# Designing a minibinder against a STAS domain-containing protein

The target is a STAS domain-containing protein from Actinoallomurus.

Target sequence: MVHPIPSALPTWQTSRYVVATMPVEIDISNAYDIRAQLFHLLDEGGAGAAPLIVDLTDTRFCDSTAVSALLNARTRATALGRRLYAVVNPRGSVRRIFDITALPVLIQTFDDLGSAIALAVVTALDETNDDGGDGSHEGDDAPRPPAGTHDDA

Starting minibinder: SEEEELREILSSMTESQLVSFVRFLYERVRERAEKGKLTERIRRKIELLISILAEVSDNEDVSEYIEEIKELL

Modelled complex:
Amino acid sequence: MVHPIPSALPTWQTSRYVVATMPVEIDISNAYDIRAQLFHLLDEGGAGAAPLIVDLTDTRFCDSTAVSALLNARTRATALGRRLYAVVNPRGSVRRIFDITALPVLIQTFDDLGSAIALAVVTALDETNDDGGDGSHEGDDAPRPPAGTHDDA
Amino acid sequence: SEEEELREILSSMTESQLVSFVRFLYERVRERAEKGKLTERIRRKIELLISILAEVSDNEDVSEYIEEIKELL
């Protein structure tokens, strides 16, 4: 299949999250490349600490290939122990697709980017700054350790 | 630093995103306060967050949520 080369997804990140901005339309013409870029972002980031936030706020069209790409990204995030959040305009047609396909059951979904970022930031505060570097052996929801482990590394 | 990172995050957000952020923060602080899990370390981090929110936003809804968070601390 001849497929136009899509531009790189706009992305930005902090130590607490990565945001990938989805295009206005996701369909068969770009879904496979979008999935590949999401996989790259998931593989590139630190395992287990920082969520990938897939921002569909400005996306107005999403078909079954888009749903499949998001589900594949979720499966890979789970395999890596990494969190995946989705942001969807609550008043748009993409939200209706999410609801019909029950995507919010599998992917934590927010009405706006601010709420997704708040969860990422609040979760990081609960885990202390040094847990991100050495949290591979314990659950991420462990309470703040009573010992003074706080190294910024 | 943590403060510089948080400032970068909050400064990059639109006003409507900041309202959503601080509303979510309020709900999480309230839950912790109700459960008696608002430790001194978390309290200081929340105080840093709301001080930056007040710096980057003059929005009335943000200010109202900041005041409600302060009452829980």

All structures and binding effects here are computed estimates, with no experimental test behind them.

## Binder helix 3 and its neighbors

The first variant combines Arg41Lys and Ile42Phe in the binder's third helix, and predicted affinity is much higher. Arg41 lies against target Thr128, whereas Lys41 only grazes target Asn129 and Asp130. Ile42 has no consistent partner, but the larger Phe42 just reaches target Val122 and Asp126. Binder Phe24 also gains contact with target Ser115. Such light contacts hardly explain the gain, and neither edit can take sole credit. Both enter the parent sequence, the best design so far.

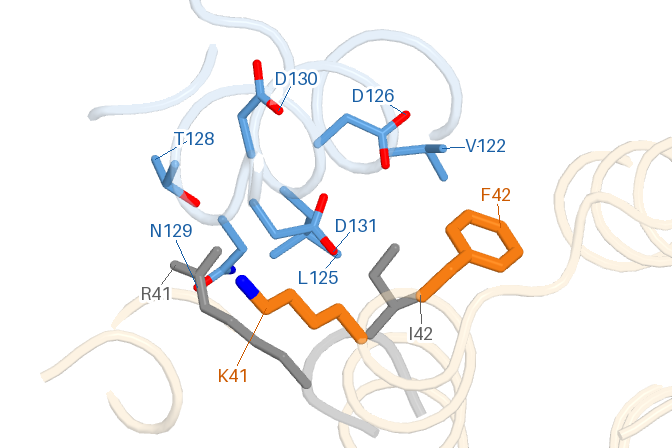
Arg41Lys and Ile42Phe near target Val122, Asp126, Thr128, Asn129 and Asp130, with old side chains gray, new ones orange and target residues blue. These views use one predicted model apiece and draw its polar contacts as dashes; the description keeps to bonds found in a majority of the models.

Glu2Ser, Glu5Lys and Lys45Ser together are predicted to bind far worse. In the parent, both helix 1 glutamates form salt bridges with target Arg16, while binder Lys45 rests on target Leu125 and hydrogen-bonds to its backbone. The variant cannot be placed reliably. Removing both acids and adding a positive charge near Arg16 is a plausible cause, though shortening residue 45 may contribute.

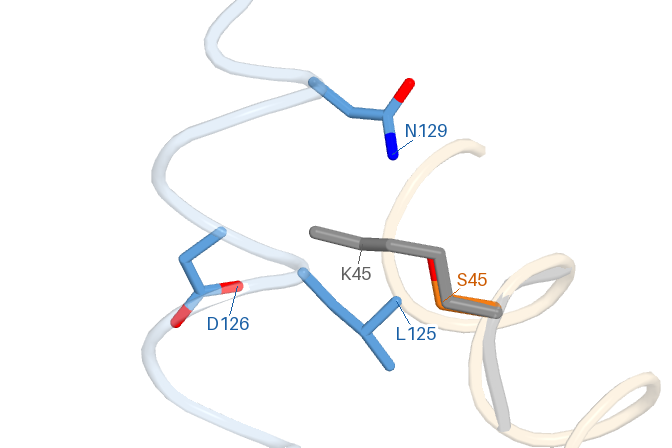
Lys45Ser, overlaid on the parent's pose, near target Leu125, Asp126 and Asn129.

Leu49Ile alone is predicted to destabilize the complex greatly. Leu49, in binder helix 3, packs against target Val121 and Leu125, which isoleucine only brushes. Binder Arg28 picks up target Pro143, but this does not compensate. The two isomers are similarly hydrophobic, so shape probably matters: isoleucine branches closer to the backbone and seems to fit this patch less well.

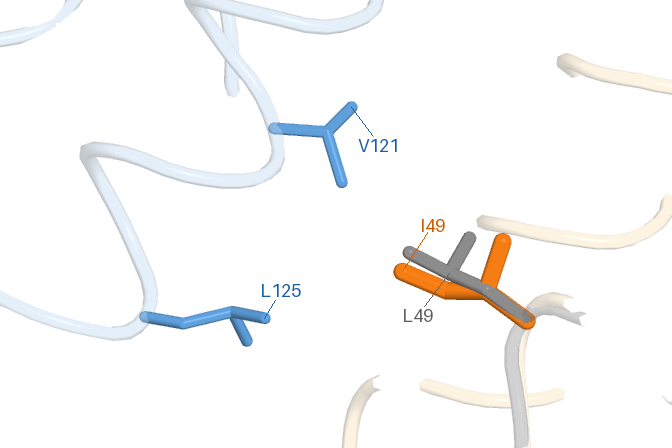
Leu49Ile beside target Val121 and Leu125, with the parent binder overlaid on the new pose.

## The central face of binder helix 2

With Met13His and Phe24Tyr, the design is expected to be a much weaker binder. Met13, in a binder loop, touches target Ile117, and Phe24 in helix 2 covers target Phe110, Ser115, Ala118 and Leu119. Both edits add polarity at largely nonpolar contacts, but without a dependable model of the complex, the cause stays open.

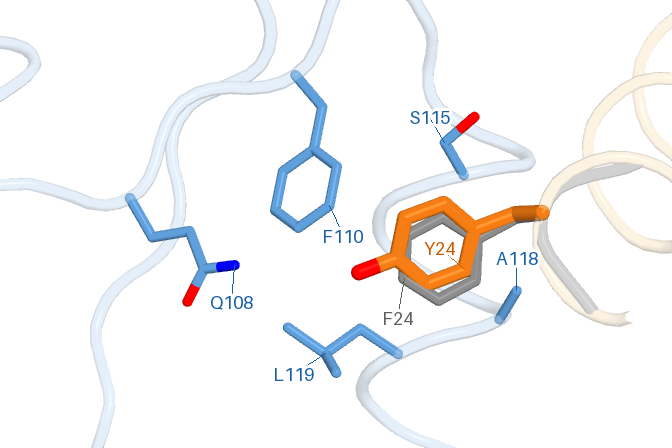
Phe24Tyr, overlaid on the parent's pose, near target Phe110, Ser115, Ala118 and Leu119.

Pairing Arg32Val with Phe42Leu gives a far lower predicted affinity. Arg32, in binder helix 2, forms a salt bridge with target Asp126, while Phe42 skims that residue and target Val122. Neither replacement holds a lasting contact, which suggests that these shorter, nonpolar side chains fall short of the target.

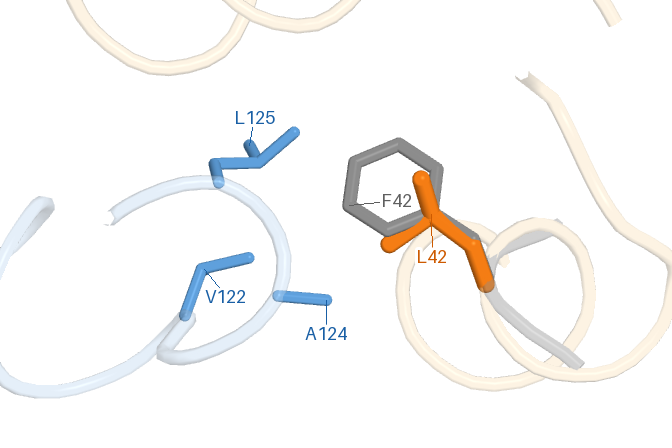
Phe42Leu near target Val122, Ala124 and Leu125, with the parent binder overlaid on the new pose.

The combination of Glu5Asp and Phe24Gly is predicted to be severely damaging. Binder Glu5 hydrogen-bonds to target Ser15 and pairs with target Arg16; aspartate keeps the charge but has less reach. Glycine removes the ring lying over target Ala118 and Leu119 and tends to loosen helices. Either edit could explain why no convincing binding arrangement emerges.

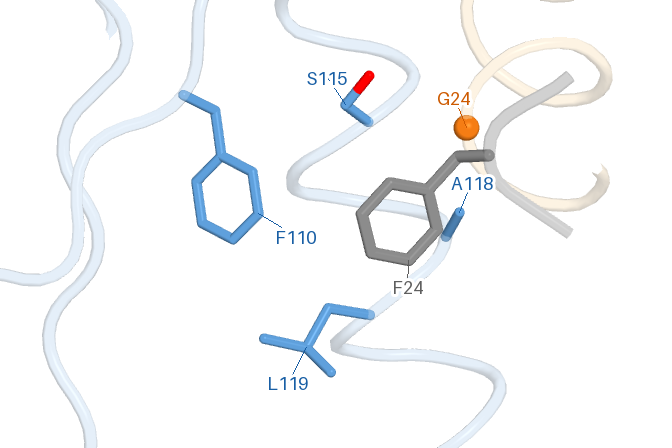
Phe24Gly near target Phe110, Ser115, Ala118 and Leu119.

## Binder helix 1 and the target strands

A variant carrying Leu6Asp, Ile9Gln and Ser20Gln is predicted to bind much worse. Binder Leu6 only grazes target Arg16 and Val121, whereas Asp6 forms a salt bridge with Arg16. Ile9 packs against target Thr14, Arg16 and Tyr17, whereas Gln9 hydrogen-bonds to target Trp12 and Tyr17. In helix 2, Gln20 touches target Asp112 but lacks serine's hydrogen bond to it. The binder shifts, taking its Leu49 off target Val121 and bringing its Lys45 near the like-charged Arg16. New polar bonds may not repay the cost of lost hydrophobic packing and charge repulsion.

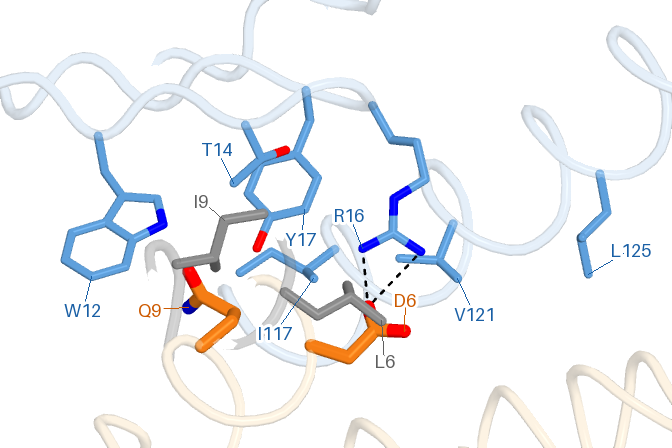
Ile9Gln and Leu6Asp near target Trp12, Thr14, Arg16, Tyr17 and Val121.

Predicted affinity is also far lower for Glu2Lys with Ile9Leu. Lysine replaces the binder's Glu2 salt bridge to target Arg16 with a potential repulsion, and leucine reshapes the side chain resting on target Thr14 and Tyr17. The variant's placement is too uncertain to separate these effects.

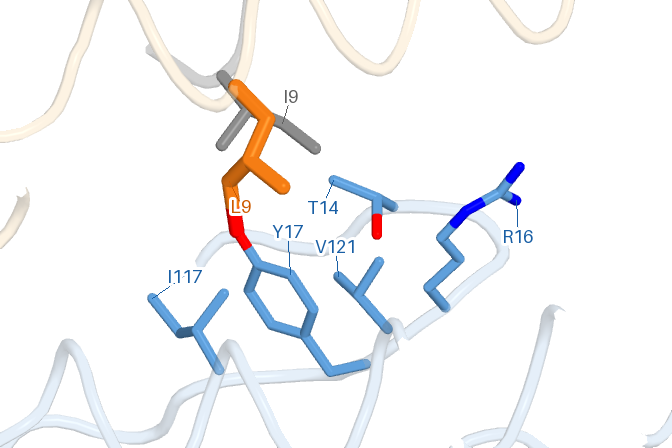
Ile9Leu near target Thr14, Arg16 and Tyr17.

## Binder helix 2 along the target helix

Ser20Ala with Phe24Glu is predicted to be advantageous. Ala20 gives up the hydrogen bond to target Asp112 but packs against it and target Gly114. Glu24 keeps contact with target Ser115 and Ala118 while leaving Phe110 and Leu119. The binder repositions, bringing its Arg28 onto target Leu119 and its Phe42 more firmly onto Val122. This repacking may explain the gain, and it shows that position 24 need not be aromatic. Both edits are carried forward.

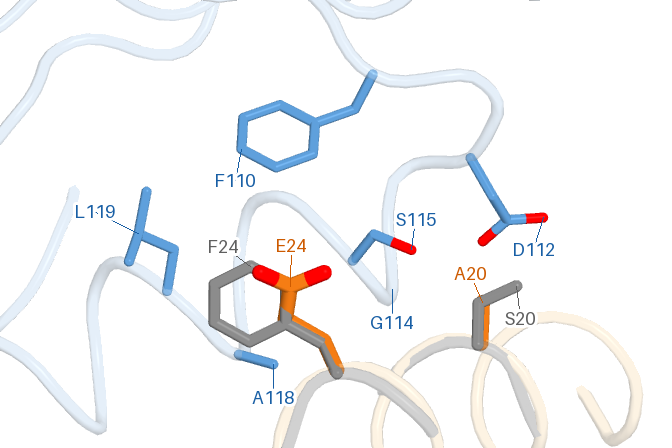
Phe24Glu and Ser20Ala near target Asp112, Gly114, Ser115, Ala118 and Leu119, with the parent binder overlaid on the new pose.

Together, Glu8Ser, Phe21Met and Arg32Tyr are predicted to destabilize the complex severely. Binder Glu8 has no regular partner, but Phe21 lies over target Gly114, Ile117 and Ala118, and Arg32 pairs with target Asp126. Flexible methionine may cover that patch less well, and tyrosine cannot form the salt bridge. No trustworthy pose is available to check either idea.

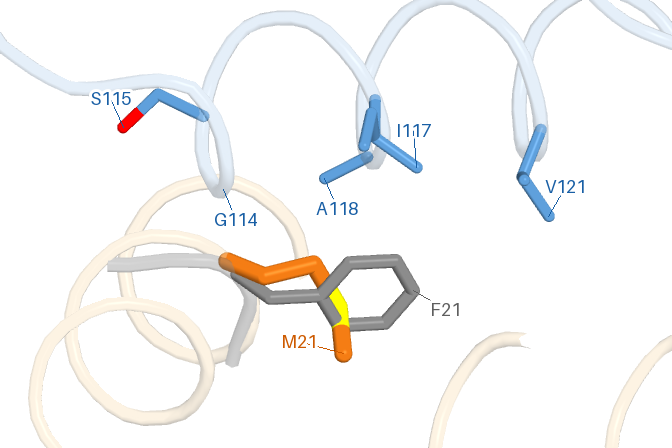
Phe21Met, overlaid on the parent's pose, near target Gly114, Ile117 and Ala118.

The single edit Arg28Glu is expected to make a far weaker binder. Binder Arg28 lays its long side chain across target Leu119 and Val122, and the variant finds no well-defined position. Glutamate offers less nonpolar surface and probably brings an unfavorable charge toward target Asp126.

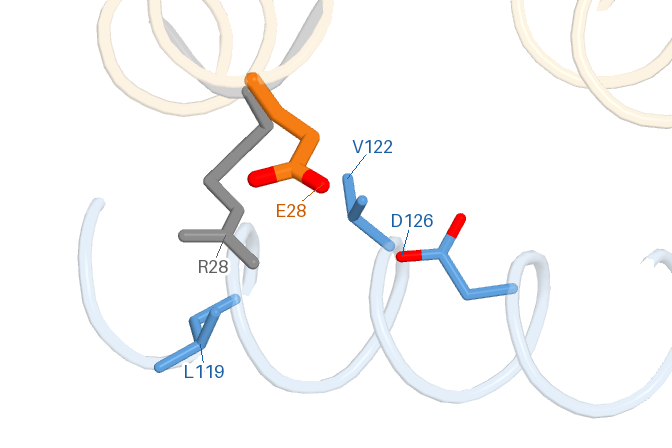
Arg28Glu, overlaid on the parent's pose, near target Leu119, Val122 and Asp126.

When Arg28Glu is accompanied by Lys41Arg, predicted affinity is again much lower than the parent's. Binder Lys41 makes only glancing contact with target Thr128, Asn129 and Asp134. Restoring arginine at this edge apparently cannot offset the change at position 28, and the placement remains unresolved.

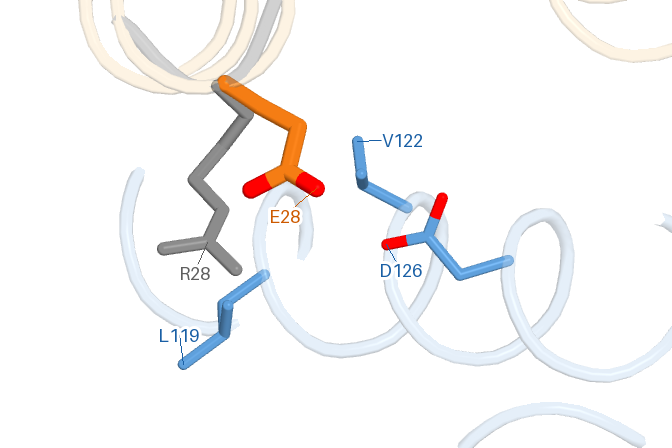
Arg28Glu from the double variant, overlaid on the parent's pose, near target Leu119, Val122 and Asp126.

Arg32Ile by itself is predicted to bind far worse. Isoleucine cannot reproduce the binder's salt bridge to target Asp126, and no reliable complex results. This isolates a position also changed in the valine and tyrosine variants, and all are consistent with a need for a long, positive side chain.

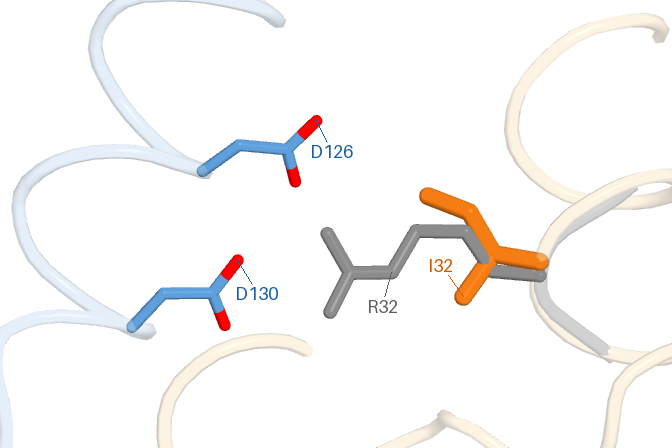
Arg32Ile, overlaid on the parent's pose, near target Asp126 and Asp130.

## The surfaces around target Leu125 and Ala118

Predicted affinity is higher with Glu2Met. Binder residue 2 trades its salt bridge with target Arg16 for packing against target Leu125. As the pose adjusts, binder Phe42 settles against target Asp126, and binder Lys45 hydrogen-bonds to the Leu125 backbone. The Glu2 charge is therefore dispensable, and methionine may supply nonpolar contact that the earlier serine and lysine could not. Met2 joins the parent sequence.

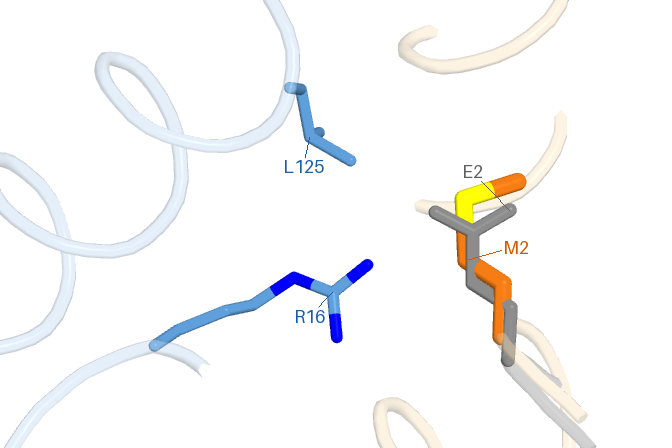
Glu2Met near target Arg16 and Leu125.

Leu6Phe, Glu8Phe and Glu27Lys together are predicted to stabilize the complex. Where Leu6 barely reached the target, Phe6 packs against target Leu125, and Met2 loses that contact. Phe8 rests on target Trp12 and Thr14, where glutamate had no stable partner. Residue 27, in binder helix 2, has no persistent contact in either form. In the shifted pose, binder Ser12 also meets Trp12, and binder Arg28 packs against target Val122. The added aromatic surface is a likely explanation, although no edit is isolated. All three are kept.

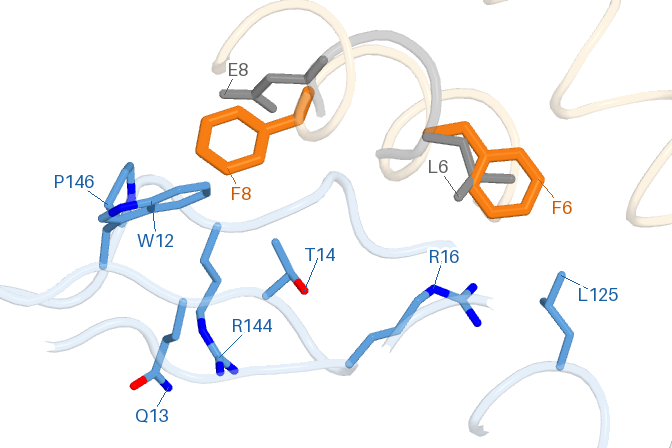
Leu6Phe and Glu8Phe near target Trp12, Thr14, Arg16 and Leu125.

Phe21Val with Phe42Tyr is expected to be a much weaker binder. Val21 retains target Ala118 but loses Gly114 and Ile117. Tyr42 leaves target Val122, Leu125 and Asp126 for Asn129. The binder moves, and despite new contacts elsewhere, its Phe8 and Ser12 detach from target Trp12. A smaller side chain at 21 and an added hydroxyl at 42 may each disturb the fit.

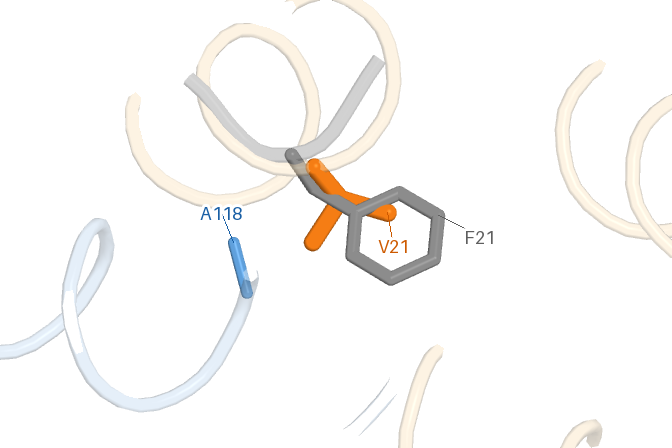
Phe21Val beside target Ala118, with the parent binder overlaid on the new pose.

## The whole interface

The best design overall carries Glu2Met, Leu6Phe, Glu8Phe, Ser20Ala, Phe24Glu, Glu27Lys, Arg41Lys and Ile42Phe. It is predicted to bind far better than the starting design, and its interface is modeled with confidence.

Final sequence: SMEEEFRFILSSMTESQLVAFVRELYKRVRERAEKGKLTEKFRRKIELLISILAEVSDNEDVSEYIEEIKELL

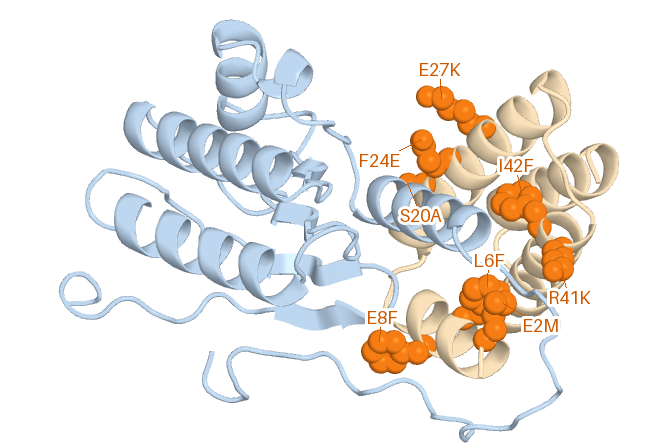
The final complex, with the target pale blue, the binder pale orange and side chains that differ from the start as orange spheres.

The predictions favor nonpolar coverage of the target helix from Gly114 to Leu125. Binder Phe21 and Met13 meet one end, Phe6 and Phe42 meet the other, and Arg28 spans target Leu119 and Val122. Small Ala20 paired with Glu24 suits the surface around target Gly114 and Ser115. On the target strands, binder Phe8 and Ile9 cover Trp12, Thr14 and Tyr17.

The favored designs also keep complementary charges at the edges: binder Glu5 against target Arg16, and binder Arg32 against target Asp126. Single edits give the clearest warnings, against glutamate at binder position 28 and isoleucine at 32 or 49. Combined edits suggest, less certainly, avoiding positive charge near target Arg16 and replacing the binder's Ile9, Phe21 or Phe42.